The target is a DUF4160 domain-containing protein from Gemmatimonadaceae.

Target sequence: MPTVLRSGGFRFIIRMPPREHQPPHIHVLTAGAEAVIELDPVFVRSAFRMSTGDVVRAVRLVEAHRDALMIAWRRYHG

Starting minibinder sequence: NRAVRRLRKLVEKALRAFRRFIRARRRRGGGPPSEEEQQLLIRLLNLLRALEQLPPVSDEALARRMRRLTRGMRRYLERVARA

Predicted complex (target, then binder):
Amino acid sequence: MPTVLRSGGFRFIIRMPPREHQPPHIHVLTAGAEAVIELDPVFVRSAFRMSTGDVVRAVRLVEAHRDALMIAWRRYHG
Amino acid sequence: NRAVRRLRKLVEKALRAFRRFIRARRRRGGGPPSEEEQQLLIRLLNLLRALEQLPPVSDEALARRMRRLTRGMRRYLERVARA
Repeated sequence: MPTVLRSGGFRFIIRMPPREHQPPHIHVLTAGAEAVIELDPVFVRSAFRMSTGDVVRAVRLVEAHRDALMIAWRRYHG
Repeated sequence: NRAVRRLRKLVEKALRAFRRFIRARRRRGGGPPSEEEQQLLIRLLNLLRALEQLPPVSDEALARRMRRLTRGMRRYLERVARA
């Protein structure tokens, strides 16, 4: 599970897909909390044990780095 | 006008999610967010994003009013994020 970005106290991780095709997305991890955010378009799929502030900050960072995260996604799933 | 109806509907949904989010936060007091609060936050963030992606409507007075409402919700979330 490669970390493709570290920013704002988060690790941004791309996981290998399961059996089914999934839209581009990123896992955002911090201190036992996780959010799954789709990239095209940016959309919060889920969040687990993540504070309100951290979810808001995670979404902002995904938006700010969307193009780079999409390139990384393609590298691992293309 | 279909664009106007979609704009109104999304703003109404966002306002409903926002009010419920605020109530859930107040009931919690302290500690980590409840599952309900987190789901309301996710719904709200996604609705605000969808509103940003809508094409402009020709009714400028309506558009300005809707932008004020969404800006207010966004400013609240930004304040919470800084805390």

All structures and effects on binding described here come from computational prediction, not from laboratory measurement.

If the binder takes on Pro33Ser, Leu41Ala and Glu78Asp, as in the first trial, its engagement with the target will likely be enhanced. In the binder's loop, Pro33 rests against target Ser51, whereas serine offers a hydroxyl and hydrogen-bonds to target Thr52. In helix 2, alanine gives up most of leucine's contact with target Thr52 and Val55, and in helix 3, Asp78 forms a salt bridge with target Arg60, which glutamate only grazes. Binder Glu37, Leu45 and Leu77 now meet target Thr52, Val59 and Val56, respectively, while contacts with target Ser46 and Ala47 fade. No single mutation can be credited, and all three enter the parent sequence, on which subsequent trials build.

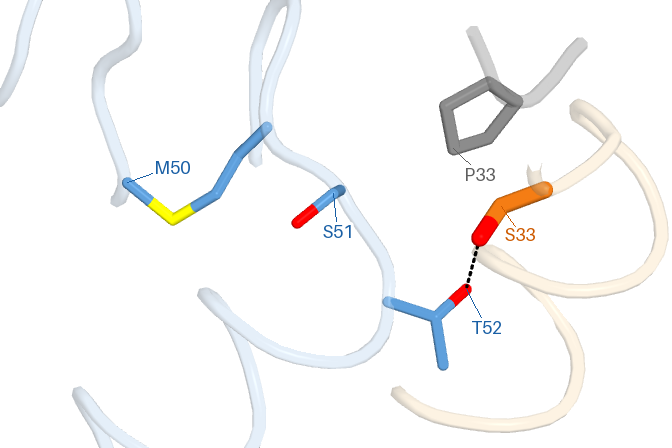
Pro33Ser beside target Met50, Ser51 and Thr52, with the old side chain in gray, the new one in orange and the target's residues in blue. These views use one predicted model apiece and draw its polar contacts as dashes; only those that persist from model to model count as bonds in the text.

One would expect the Glu37Gly variant to bind much more weakly than the parent sequence. Glu37, in helix 2, lies against target Thr52, which glycine scarcely reaches. Binder Phe21 also loses its contact with Thr52, and binder Ser33 its hydrogen bond. Because glycine favors helices poorly, it may loosen the segment that presents these residues to the target. The mutation is discarded.

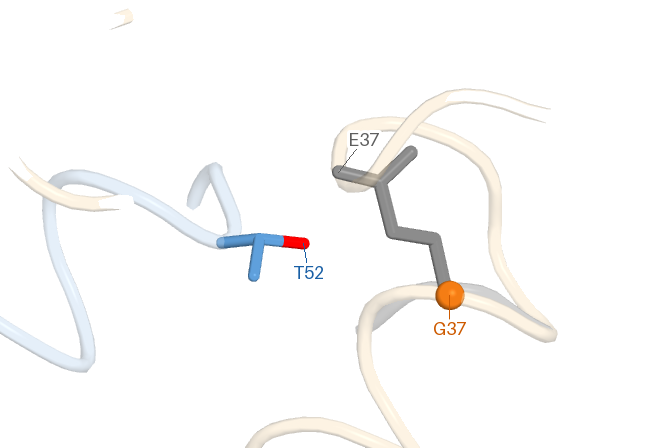
Glu37Gly next to target Thr52.

With Leu40Ala in place, predicted binding stays about level. Neither side chain at this helix 2 position contacts the target consistently, which probably explains the tolerance. Binder Ala81 trades a backbone hydrogen bond to target Arg57 for contact with target Gly53. The parent sequence keeps Leu40.

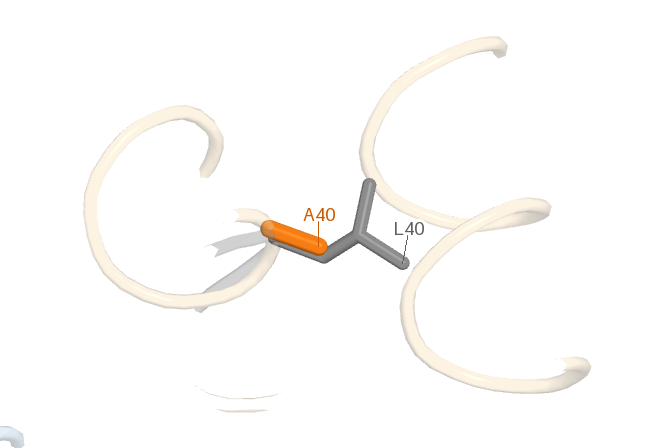
Leu40Ala, with no target residue near enough to be drawn.

The combination of Asn46Asp, Asp78Glu and Val80Ile appears, in the model, to hurt binding. Asn46, in helix 2, lies against target Phe43 and Val44 and hydrogen-bonds to the Val44 backbone in a strand. Aspartate, which lacks the amide's hydrogen-bond donor, retains only a faint contact with Phe43, and binder Arg49 also loses its salt bridge to target Glu63. In helix 3, Glu78 preserves the salt bridge to target Arg60, and Ile80 still meets target Thr52. Asn46Asp is thus the likeliest cause, although the trial does not isolate it. None of the three is retained.

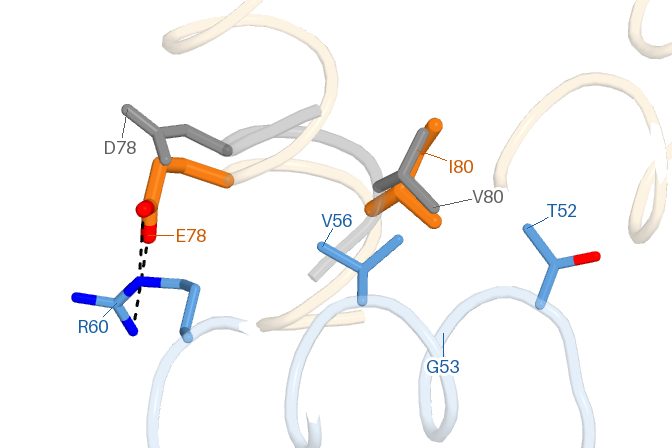
Val80Ile and Asp78Glu with target Thr52, Gly53, Val56 and Arg60.

The variant carrying Gln53Arg, Leu54Pro and Val80Ile is predicted to bind less well. Arginine forfeits the contact that Gln53, in helix 2, makes with target Pro41, and binder Glu37 slips off target Thr52, although Ile80 stays against it. Position 54, in the following loop, has no lasting target contact either way, but proline could constrain the backbone there. These effects cannot be separated, and the parent sequence is unchanged.

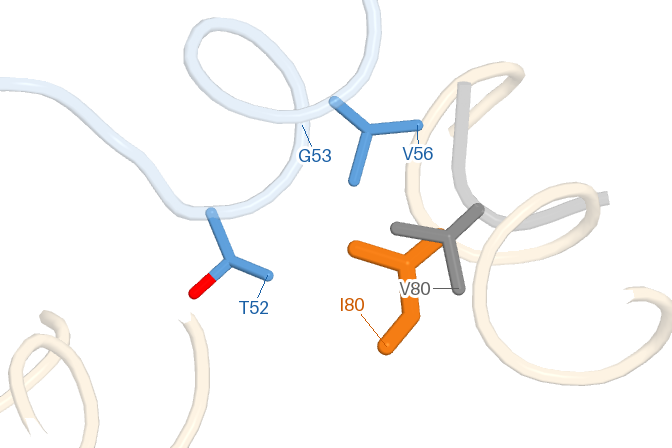
Val80Ile near target Thr52, Gly53 and Val56.

According to the prediction, Arg49Ser makes the binder better at holding the target. Arg49, in helix 2, lies against target Val42 and Glu63 and forms a salt bridge with the latter. Serine gives this up and instead hydrogen-bonds to the backbone of Val42. A short polar side chain has little flexibility to lose on binding, so its bond to the main chain may be worth more than an ion pair made by a long, mobile arginine. Ser49 joins the parent sequence.

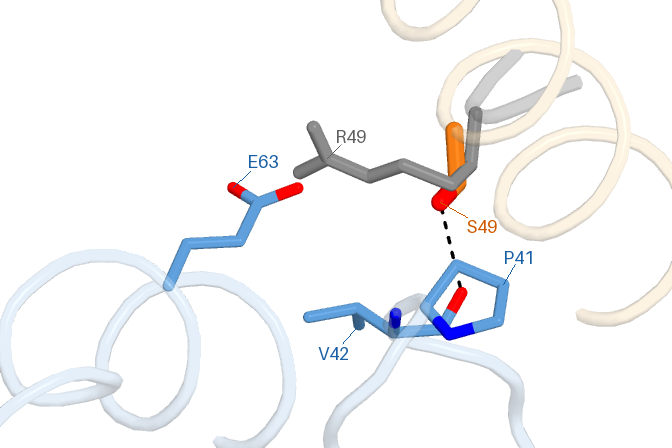
Arg49Ser with target Pro41, Val42 and Glu63.

If the binder acquires Thr70Val, its engagement with the target will likely be preserved. The mutation replaces a hydroxyl with a methyl group in helix 3, where neither residue maintains contact with the target. The parent sequence retains Thr70.

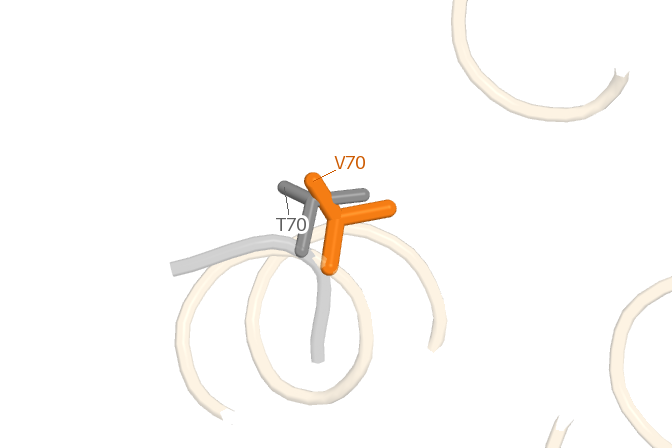
Thr70Val, which has no target residue close enough to show.

One would expect the Glu37Arg variant to bind about as tightly as the parent sequence. Arginine only brushes target Thr52 and binder Phe21 loses contact with it, but binder Gln38 now touches and hydrogen-bonds to that threonine, and binder Ser49 reaches target Phe43. Since reversing the charge is tolerated, the earlier penalty for glycine more plausibly reflects helix stability than a need for the carboxylate. The mutation is not adopted.

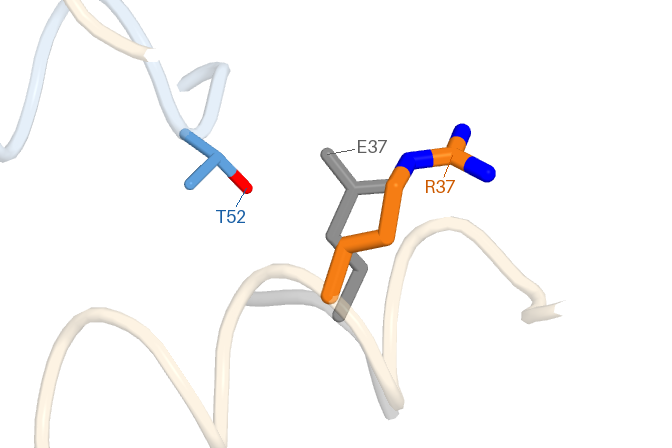
Glu37Arg beside target Thr52.

With Ile22Val, Gln53Glu and Leu69Asp in place, computed binding falls. Glu53 keeps the contact with target Pro41 but brings a negative charge close to target Asp40. Positions 22 and 69, in helices 1 and 3, have no persistent target contacts, though a smaller side chain at one and a charge at the other could disturb the binder's fold. At target Thr52, binder Gln38 gains a hydrogen bond and binder Phe21 loses contact. Repulsion and poorer folding are both possible causes, and all three mutations are dropped.

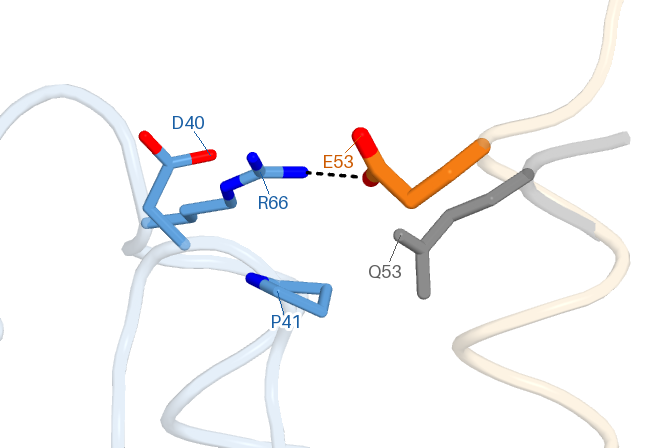
Gln53Glu with target Asp40, Pro41 and Arg66.

Ser33Asn seems, by prediction, to weaken binding. In the current parent sequence, this loop serine only lightly touches target Ser51 and Thr52. Asparagine hydrogen-bonds to the Thr52 backbone, and binder Pro32 and Gln38 also gain hydrogen bonds to that residue, while binder Phe21 loses contact with it. The contacts do not explain the decline, and Ser33 stays.

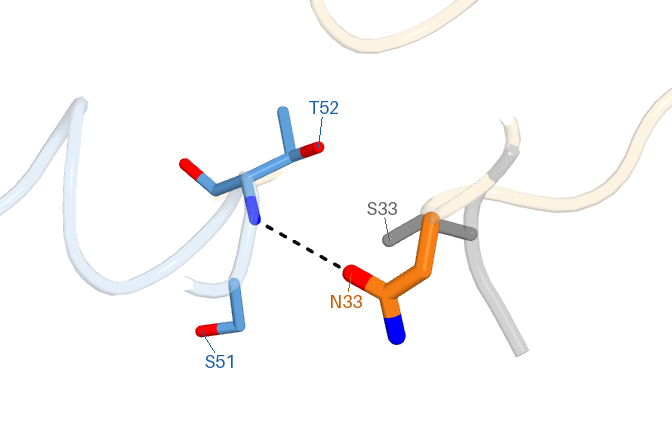
Ser33Asn near target Ser51 and Thr52.

The Val80Ile variant, now tried alone, is predicted to bind about the same. Valine in helix 3 skims target Thr52, Gly53 and Val56, and isoleucine skims Thr52 and Gly53, so the added carbon brings no closer fit. This suggests that the declines in the earlier trials containing Val80Ile arose from the accompanying mutations, although the parent sequence has since changed. Val80 is kept.

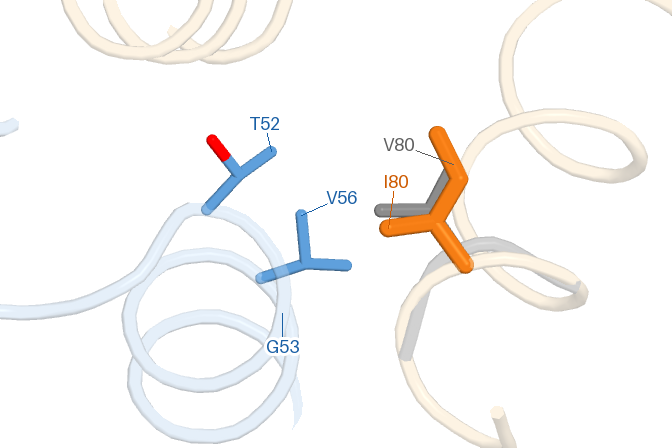
Val80Ile alongside target Thr52, Gly53 and Val56.

According to the prediction, Asn46Val makes the binder far worse at holding the target. Valine cannot form asparagine's side-chain hydrogen bond to the target Val44 backbone, and it leaves Phe43 and Val44 for a marginal contact with Val42. Farther along helix 2, Ser49 loses its bond to target Val42 and Gln53 its contact with target Pro41, losses that a new hydrogen bond from binder Glu37 to target Thr52 does not offset. Together with the aspartate variant, this implies that the amide anchors this stretch of helix. Asn46 remains in the parent sequence.

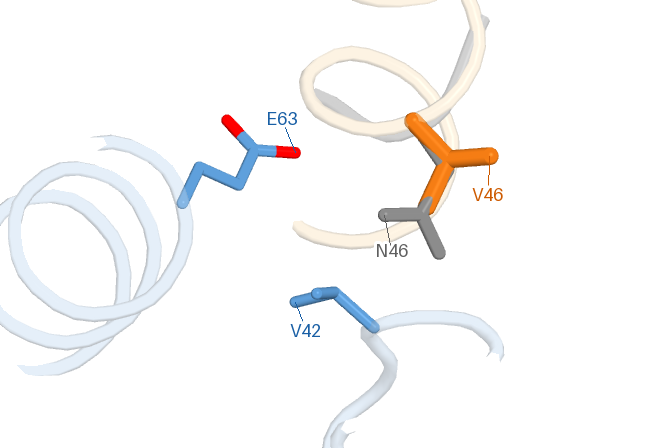
Asn46Val with target Val42 and Glu63, the old binder being laid onto the new pose.

If the binder takes on Gln38Met, Ala41Phe and Val80Ala, its engagement with the target will likely be severely impaired. In helix 2, Met38 touches target Ser51 and Thr52 but lacks glutamine's hydrogen bond to the target Met50 backbone, while Phe41 presses against target Thr52, Val55 and Val56. Ala80 only grazes Thr52. The binder shifts on the target, with its Leu45 leaving Val56 and Val59 and its Phe21 leaving Thr52. The aromatic ring may wedge the helices apart, but the lost hydrogen bond could equally contribute. The set is rejected.

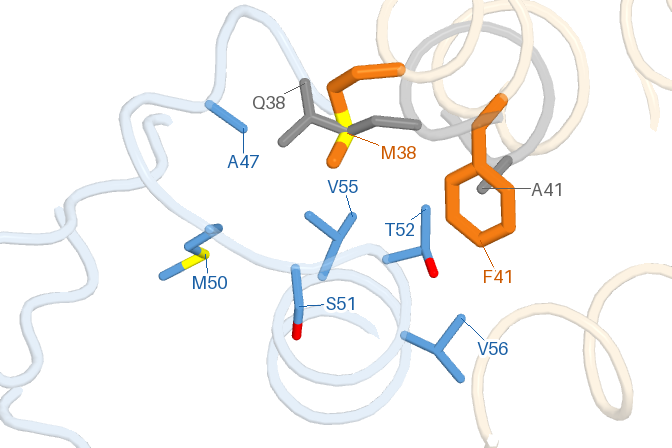
Gln38Met and Ala41Phe with target Met50, Ser51, Thr52, Val55 and Val56.

One would expect the Glu37Met variant to bind about as well as the parent sequence. Methionine makes only slight contact with target Thr52, and binder Phe21 again loses its own, while binder Ala41 settles against Thr52 and binder Gln38 against target Ala47. Glutamate, arginine and methionine differ in charge but all suit a helix, which supports the inference that position 37 matters chiefly for structure. Glu37 is retained.

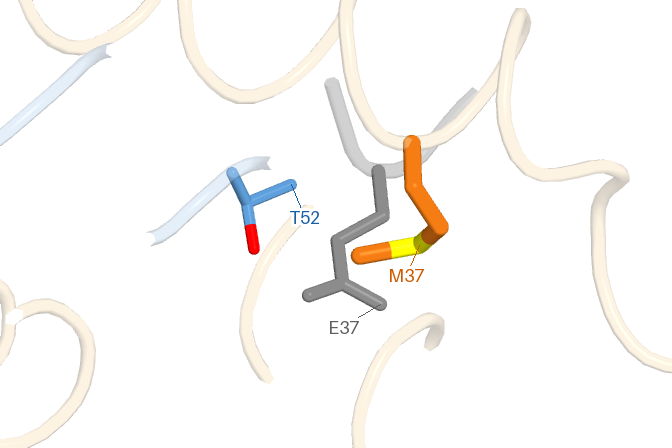
Glu37Met next to target Thr52.

With Leu77Trp in place, predicted binding falls sharply. Both leucine and tryptophan lie against target Val56 from helix 3, so the contacts alone do not account for the loss. The rigid indole may simply be too large for a space that leucine fits. The parent sequence keeps Leu77.

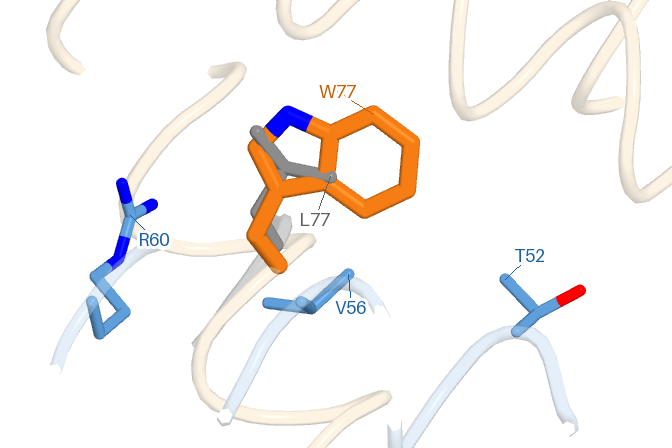
Leu77Trp with target Thr52, Val56 and Arg60.

Gln53Ser seems not to matter for predicted binding. The shorter side chain keeps only a trace of glutamine's contact with target Pro41, suggesting that this contact contributes little. Its loss is therefore unlikely, by itself, to explain the earlier decline in the trial containing Gln53Arg. The mutation is not carried forward.

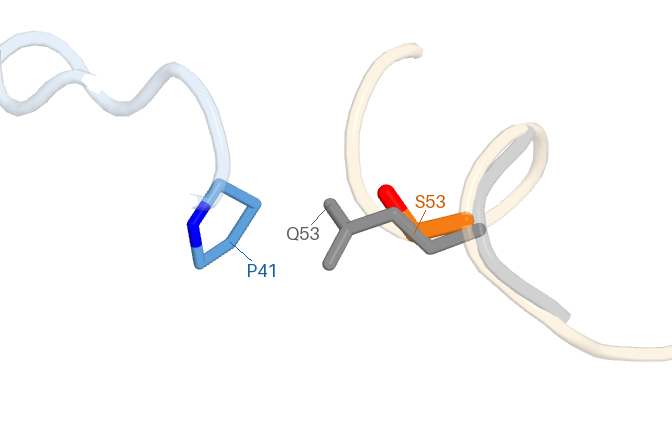
Gln53Ser beside target Pro41.

The Gln38Thr variant is predicted to bind the target better. Threonine preserves glutamine's hydrogen bond to the target Met50 backbone and also fits against target Thr52, hydrogen-bonding to its backbone and side chain and engaging it through its own backbone as well. Binder Glu37 gains a hydrogen bond to Thr52 and binder Ile42 reaches target Val55, while binder Ala81 leaves target Val56. A compact hydroxyl-bearing residue probably suits the start of this target helix, where main-chain groups lack helical partners. Thr38 enters the parent sequence.

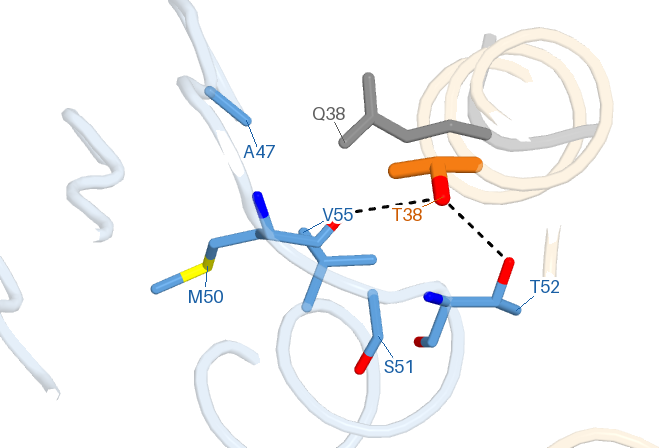
Gln38Thr with target Ala47, Met50, Ser51, Thr52 and Val55.

This last variant is the best design overall, carrying Pro33Ser, Gln38Thr, Leu41Ala, Arg49Ser and Glu78Asp. It is predicted to bind far better than the starting design, and its interface is modelled with confidence.

Final minibinder sequence: NRAVRRLRKLVEKALRAFRRFIRARRRRGGGPSSEEETQLAIRLLNLLSALEQLPPVSDEALARRMRRLTRGMRRYLDRVARA

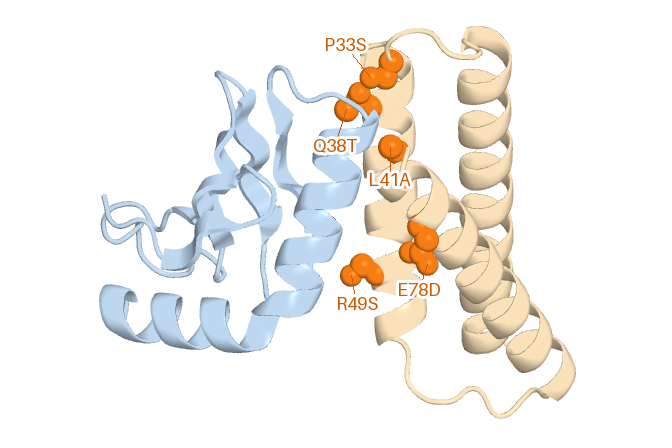
The final complex, with the target in pale blue, the binder in pale orange and the side chains that differ from the start as orange spheres.

Against this target, the predictions favor compact polar side chains that reach its backbone. Binder Thr38 serves this role at target Met50 and Thr52, supported by Ser33, while binder Asn46 and Ser49 bond to target Val44 and Val42. Between these polar sites, the favored design places the aliphatic binder residues Ile42, Leu45, Leu77 and Val80 over the surface formed by target Val44, Val55, Val56 and Val59, with a small alanine at binder position 41. Binder Asp78 and Arg74 pair with target Arg60 and Glu63, though neither salt bridge is tested in isolation. Binder position 37 appears to need a helix-forming residue of any charge, and positions 40, 53, 70 and 80 tolerate the single mutations tried.

The predictions disfavor glycine at binder position 37, asparagine at 33, tryptophan at 77 and loss of the amide at 46. Less certainly, because the evidence comes from combined mutations, they argue against an aromatic ring at 41, a nonpolar residue at 38 and a negative charge near target Asp40.